Designing a nanobody against the PpiC domain of PrsA 2

The target was the PpiC domain of foldase protein PrsA 2 from Bacillus anthracis: KPEIKASHILVSDENEAKEIKKKLDTGASFEELAKQESQDLLSKEKGGDLGYFHSGAMTPEFETAAYKLKIGQISDPVQSPNGYHIIKLTG

The starting nanobody, numbered sequentially along its chain: QVQLVESGGGMVQPGGSLRLSCAASGFTFSKIPMSWVRRAPGKGPEWVSTINIKGDLTSYADSVKGRFTISRDNAKNTLYLQMNSLKPEDTALYYCATHLGGGIEGIEHWGQGTQVTVSS

Modelled complex:
């Protein structure tokens, strides 16, 4: 599969993830919410940016959801052992 | 400061087993999901497995399902990877990492790795 570029917001609580998705759907900045809310310390300072990655670099739950997105689209909450992800495909 | 130290690697014949350990310090281990990542010669990083904070939700790459088991001991701040039925394609430098969702970037965010070599 081709490399893709994505961002995410990671939280541990499903209801928190749903509330973040609602805020995003009403126009909130993904990058600012990532900086404020994400538990992923490496990417939160970058507005959630994970950069480009190839298939096999992330958990299957994350990759399955990310590869289904169109550029600019933001996922519903996605569960993995890391918690709940809100994923935005950026490239 | 976060420190992750992998150990338990070595040379083994196909079909053999190894158990990797990762000693963690500098953060609250019991509140952080943990992952194993590997880098084969000449290849980029490949996610292997992730375990949640309690140890009761795990996920595996298709290439290792049924052969590898991730576990953790929160009292000892230690992550484990039991590797059974090893194949030559499992040859790689194995790293433990925090929050796989934070990307597989730069080796400075992981330990130094432990080498696993599977050959006749």
């Amino acid at each position: 599969k081709p490399e893709i570029k994505a961002s995410h917001i990671l939280v541990s609580d499903e209801n928190e993830a749903k509330e973040i998705k609602k805020k995003l759907d009403t126009g909130a900045s993904f990058e600012e919410l990532a900086k404020q809310e994400s538990q992923d310390l490496l990417s939160k300072e970058k507005g959630g940016d994970l950069g480009y990655f190839h298939s096999g670099a992330m958990t299957p739950e994350f990759e399955t959801a990310a590869y289904k997105l169109k550029i600019g689209q933001i996922s519903d909450p996605v569960q993995s052992p890391n918690g709940y992800h809100i994923i935005k495909l950026t490239g | 400061q976060v420190q992750l130290v992998e150990s338990g690697g070595g040379m083994v014949q196909p079909g053999g087993s190894l158990r990797l350990s990762c000693a963690a310090s500098g953060f609250t281990f019991s509140k952080i999901p943990m992952s194993w990542v590997r880098r084969a010669p000449g290849k980029g990083p490949e996610w292997v497995s992730t375990i949640n904070i309690k140890g009761d939700l795990t996920s595996y790459a298709d290439s290792v399902k049924g052969r590898f088991t991730i576990s953790r001991d929160n009292a000892k701040n230690t992550l484990y990877l039991q590797m059974n039925s090893l194949k030559p394609e499992d040859t790689a430098l194995y790293y433990c990492a925090t929050h796989l969702g934070g990307g597989i970037e730069g080796i400075e965010h992981w330990g130094q790795g432990t080498q696993v070599t599977v050959s006749s």

All structures and outcomes described here were computed rather than measured, and remain unverified predictions.

Round 1. Upon L100G and I107F, both in the nanobody's CDR3 loop, the complex was predicted to form about as readily as before. Leu100 had only grazed target Asn82, and Ile107 had no steady partner. The variant could not be placed on the target with confidence, so its contacts offered no explanation. The starting design remained the parent sequence, the one on which further changes were made.

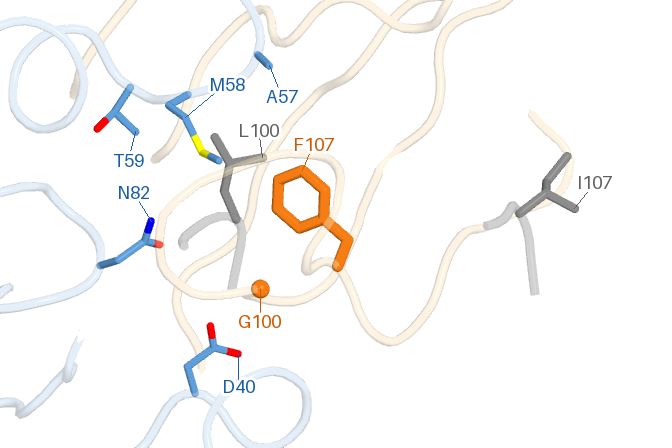
L100G and I107F with target Asp40, Ala57, Met58, Thr59 and Asn82, showing old side chains in gray, new ones in orange and target residues in blue. Here and below, any dashes link polar atoms that lie close in one sampled model; the text follows the consensus of the predictions, so the two can differ.

Round 2. Due to L57Y in CDR2, with H99N and I104V in CDR3, the modelled interaction was reinforced. Leu57 had rested against target Gln79 and Pro81; Tyr57 kept those contacts, added Ser80 and hydrogen-bonded to Glu61. Tyrosine suits such a site because its ring can lie against a proline while its hydroxyl reaches a carboxylate. Val104 stayed against target Ala57 and gained a backbone-to-backbone hydrogen bond with it, while position 99 traded a faint contact with target Asn82 for one with Asp40. No single change could be credited, and all three entered the parent sequence.

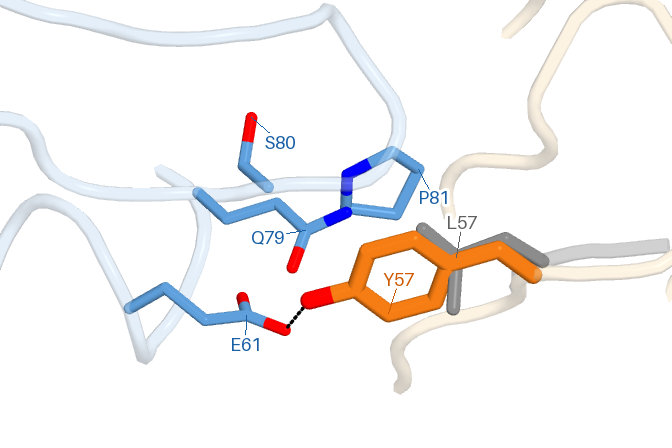
L57Y with target Glu61, Gln79, Ser80 and Pro81.

Round 3. According to the prediction, the variant with S59L in CDR2 and V104Y in CDR3 bound far worse than the parent sequence. Ser59 had hydrogen-bonded to target Glu61 and touched Pro81, while Val104 had lain against target Ala57. Leucine has no hydroxyl to offer, and tyrosine needs much more room than valine. Either could have mattered, but no reliable placement emerged, and both changes were dropped.

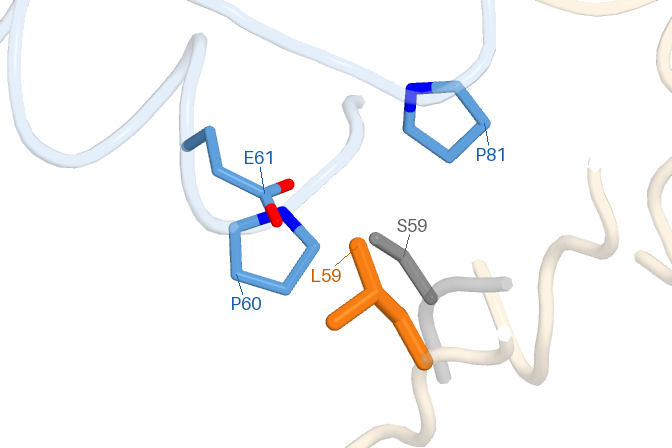
S59L with target Pro60, Glu61 and Pro81.

Round 4. The model suggested that Y57L, together with E105F in CDR3, probably weakened the interface. Returning to leucine cost the hydrogen bond to target Glu61 and the contact with Ser80. Glu105 had lacked a steady partner, whereas Phe105 settled against target Phe53 and Met58, and the backbone of binder Gly102 gained hydrogen bonding to target Thr59. The losses at position 57 may have outweighed these gains. The parent sequence was kept.

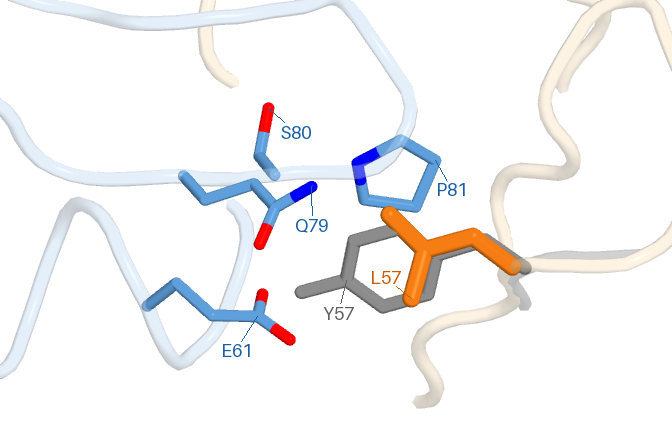
Y57L with target Glu61, Gln79, Ser80 and Pro81.

Round 5. Upon N52V in CDR2 and L100H in CDR3, the predicted complex formed far less readily. Asn52 had sat against target Pro81, and Leu100 had only brushed target Asn82. The variant had no trustworthy binding geometry. Branched, nonpolar valine may have fitted poorly where asparagine had been, but its effect could not be separated from the histidine's. Neither change was retained.

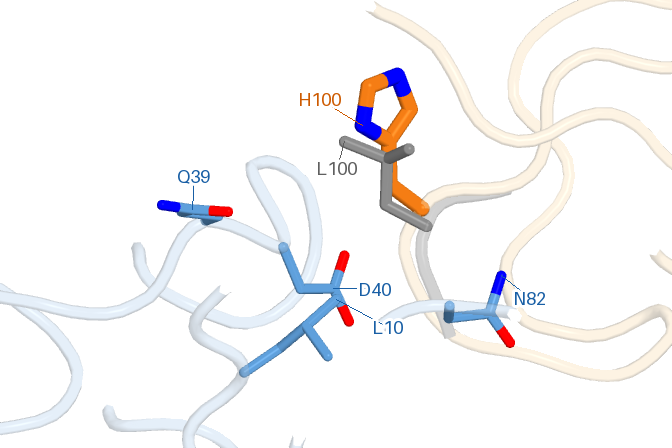
L100H with target Leu10, Gln39, Asp40 and Asn82.

Round 6. Due to L100K alone, the computed interaction was undermined. Where leucine had skimmed target Asn82, lysine lay against Leu10 and Gln39. Binder Asn99 also gained a hydrogen bond to target Asn82, and binder Glu105 came against target Leu50 and Met58. Added contacts did not obviously explain a loss, although holding a carboxylate against nonpolar side chains may have been costly. The parent sequence stood.

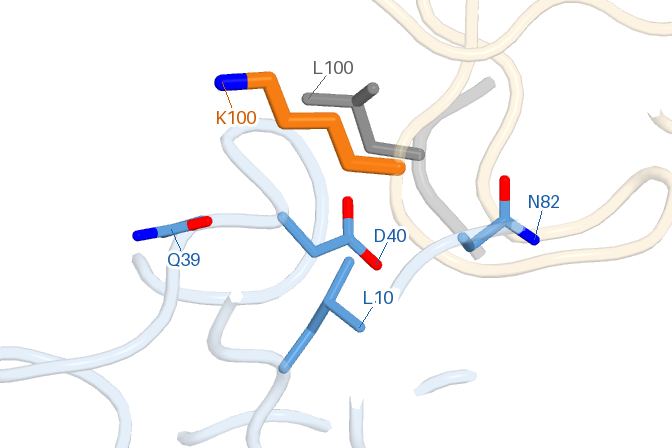
L100K with target Leu10, Gln39, Asp40 and Asn82.

Round 7. According to the prediction, the variant combining L100K and E105K bound better than the parent sequence. Unlike the parent's unengaged glutamate, Lys105 lay along target Leu50, Phe53 and Met58 and hydrogen-bonded to the backbone of Leu50 and Tyr52. Lysine can do both jobs, since its hydrocarbon stem covers nonpolar surface while its amino group donates to carbonyls. The backbones of binder Asn99 and Lys100 bonded to target Asn82, although binder Pro33 lost touch with that residue and binder Trp47 left target Met58. Because L100K alone had hurt, the comparison pointed to E105K as the helpful change. Both joined the parent sequence.

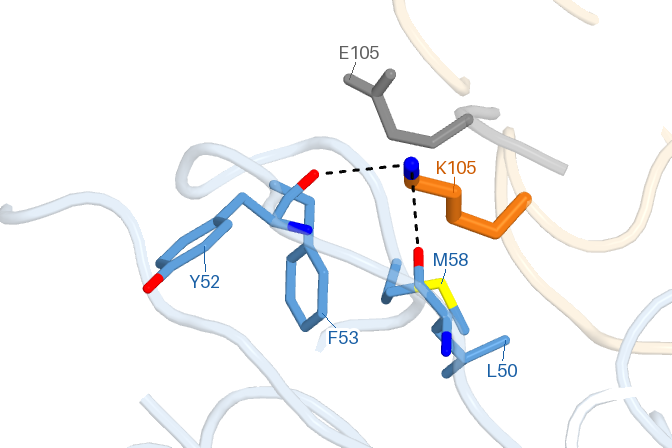
E105K with target Leu50, Tyr52, Phe53 and Met58.

Round 8. The model indicated that N99Q weakened the interface. Gln99 kept the backbone hydrogen bond to target Asn82, but neighboring Lys100 lost its own and came against target Asp40. Binder Pro33 and Trp47 regained their earlier contacts. The extra methylene may have nudged the loop out of a favorable arrangement, and Asn99 stayed.

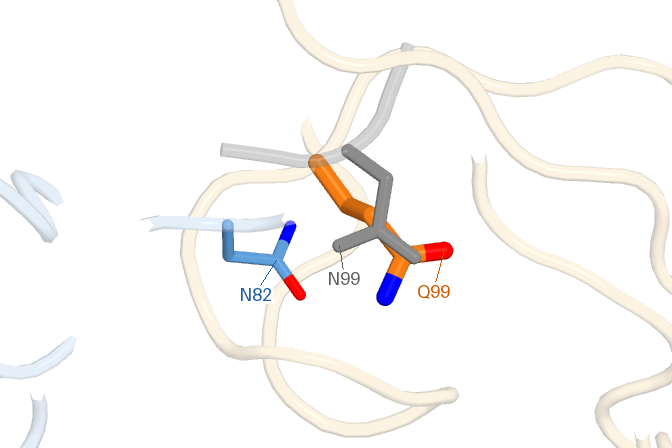
N99Q with target Asn82.

Round 9. Upon K100L and G103Y in CDR3, the complex was expected to form less readily. Leu100 kept the backbone bond to target Asn82 and added contacts with His8, Asp40, Leu50 and Met58. Gly103 had lightly touched target Ala57, Met58 and Thr59, whereas Tyr103 bonded to Ala57 backbone to backbone. However, binder Asn99, Val104 and Lys105 lost their hydrogen bonds to target Asn82, Ala57 and Leu50, respectively. The loop seemed to have rearranged at a net cost, and both changes were discarded.

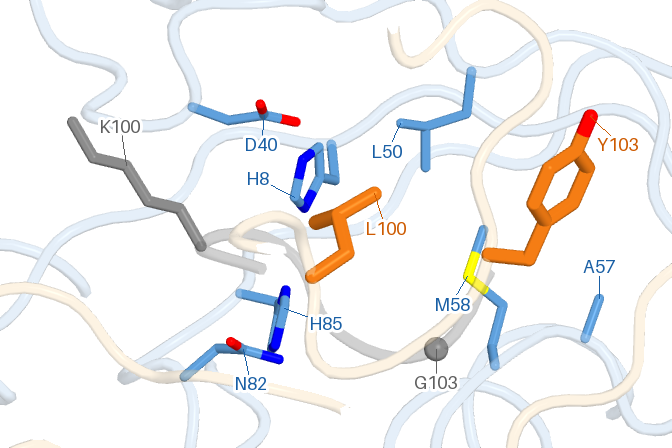
K100L and G103Y, with the old binder laid onto the new pose, beside target His8, Asp40, Leu50, Ala57, Met58, Asn82 and His85.

Round 10. Due to I107A in CDR3, the predicted interaction was reinforced. Isoleucine and alanine each made only glancing contact with target Leu42, so the contacts did not explain the gain. The smaller side chain may have let the loop settle more comfortably. Ala107 became part of the parent sequence.

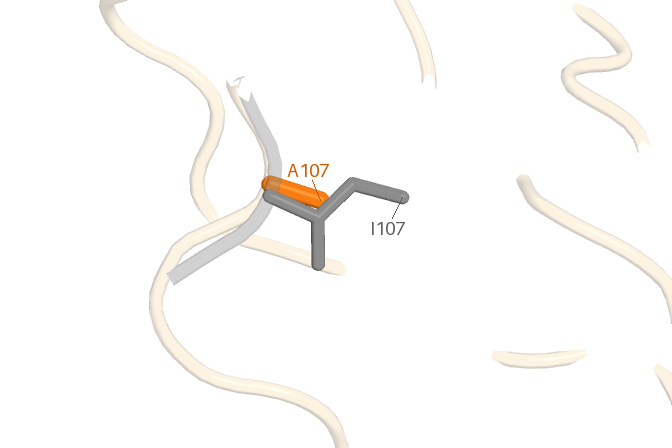
I107A, with no target residue close enough to be drawn.

Round 11. According to the prediction, the variant carrying Y57L, G103Y and K105F bound far worse than the parent sequence. Tyr57 had been hydrogen-bonding to target Glu61 and, by now, the backbone of Gln79, while Lys105 had bonded to the target backbone at Leu50 and Tyr52. Neither replacement side chain could do this, and tyrosine added bulk where Gly103 had hardly met the target. With no dependable structure for the complex, the blame could not be apportioned. All three changes were set aside.

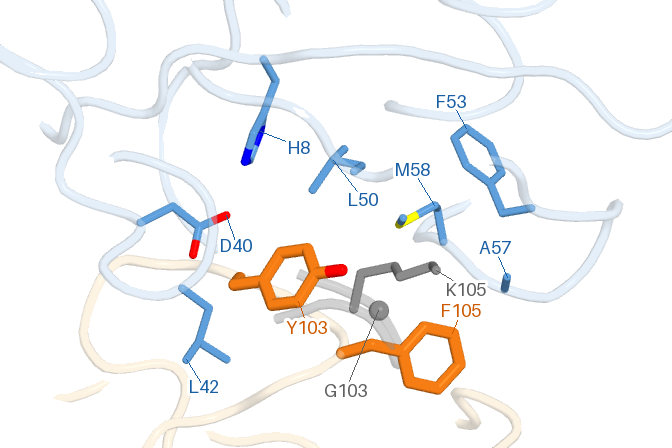
K105F and G103Y with target His8, Asp40, Leu42, Leu50, Phe53, Ala57 and Met58.

Round 12. In the model, K105M greatly weakened the interface. Methionine resembles lysine's stem but lacks its charged tip. Met105 lost the hydrogen bonds, left target Leu50, Phe53 and Met58, and rested on Ala57 instead. Hydrogen bonds from binder Tyr57, Asn99 and Val104 to target Gln79, Asn82 and Ala57, respectively, also disappeared. This suggested that the amino group helped hold the wider interface in register, and Lys105 was kept.

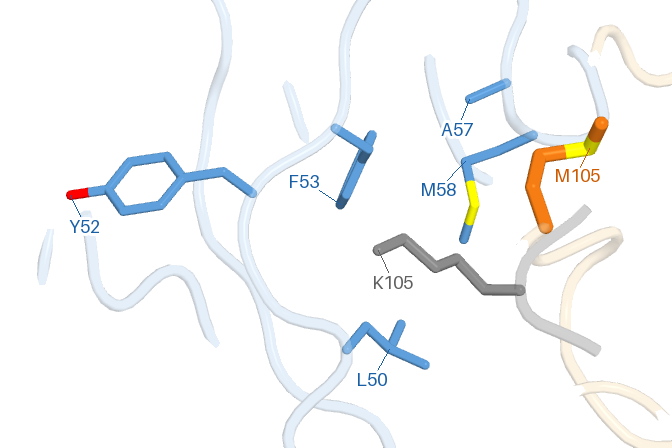
K105M with target Leu50, Tyr52, Phe53, Ala57 and Met58.

Round 13. Upon K100L alone, the modelled complex formed about as readily. In this parent sequence, Lys100 only grazed target Leu10, Gln39 and Asn82. Leu100 leaned on target Leu41, while binder Lys105 lost its packing against target Leu50. Lysine at position 100 therefore seemed dispensable in this background, but with nothing clearly gained it stayed.

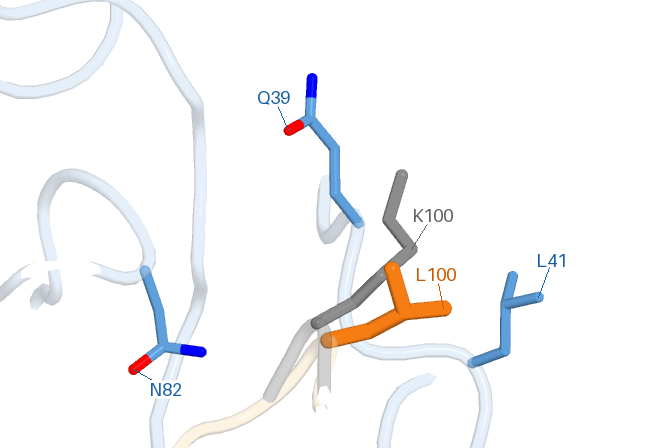
K100L with target Gln39, Leu41 and Asn82.

Round 14. Due to N52D, the predicted interaction was severely undermined. Aspartate sat against target Pro81 as asparagine had, and binder Trp47 regained target Met58, so the contacts did not account for the drop. The two side chains are nearly the same shape, which suggested that a negative charge, or the loss of the amide's hydrogen-bond donor, was poorly tolerated. Asn52 was retained.

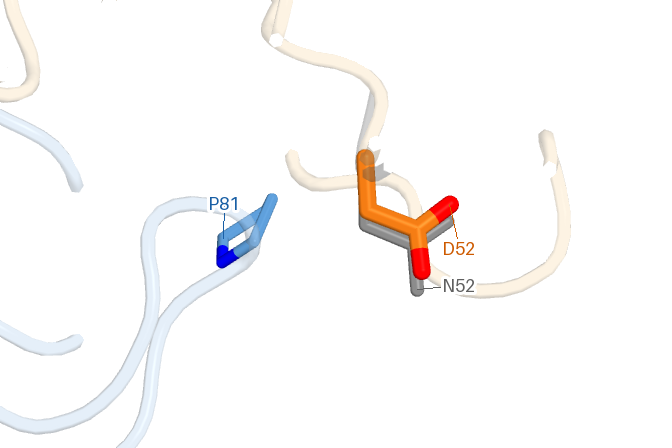
N52D with target Pro81.

The best design was the parent sequence from round 10, carrying L57Y, H99N, L100K, I104V, E105K and I107A. It was predicted to bind far better than the starting nanobody, with moderate confidence in the modelled interface.

Its sequence was: QVQLVESGGGMVQPGGSLRLSCAASGFTFSKIPMSWVRRAPGKGPEWVSTINIKGDYTSYADSVKGRFTISRDNAKNTLYLQMNSLKPEDTALYYCATNKGGGVKGAEHWGQGTQVTVSS

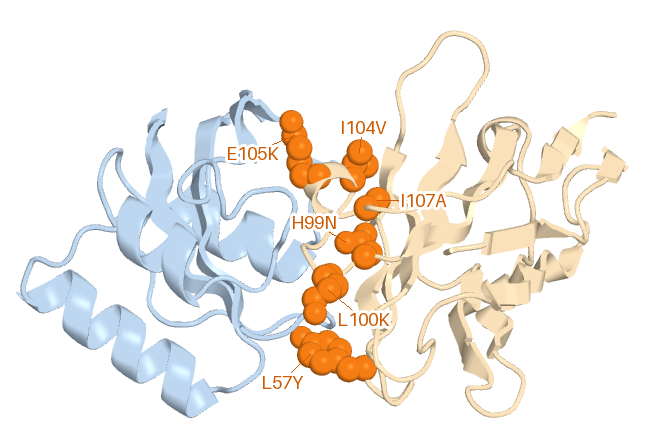
The final complex, with the target in pale blue, the binder in pale orange and side chains that differ from the start as orange spheres.

Overall, the predictions favored side chains that combined packing with hydrogen bonding. The clearest case was lysine at binder position 105, with its stem across target Leu50, Phe53 and Met58 and its tip on the backbone of Leu50 and Tyr52. Around target Pro81, the favored CDR2 offered Thr50, a neutral Asn52, and the hydroxyl-bearing Tyr57 and Ser59, which both reached target Glu61, although those two were only ever changed alongside other residues. Framework Trp47 covered target Thr59 and Pro60, and binder Glu108 met target Leu42.

Elsewhere in CDR3, the predictions favored compact residues: Asn99 and Val104, whose backbones bonded to target Asn82 and Ala57, and alanine at 107. Position 100 accepted either lysine or leucine in the final background. The predictions argued against a purely nonpolar side chain at 105, aspartate at 52 and glutamine at 99. Less certainly, since the evidence came from combined changes, they also argued against removing the hydroxyls at 57 and 59 or placing a bulky tyrosine at 103 or 104.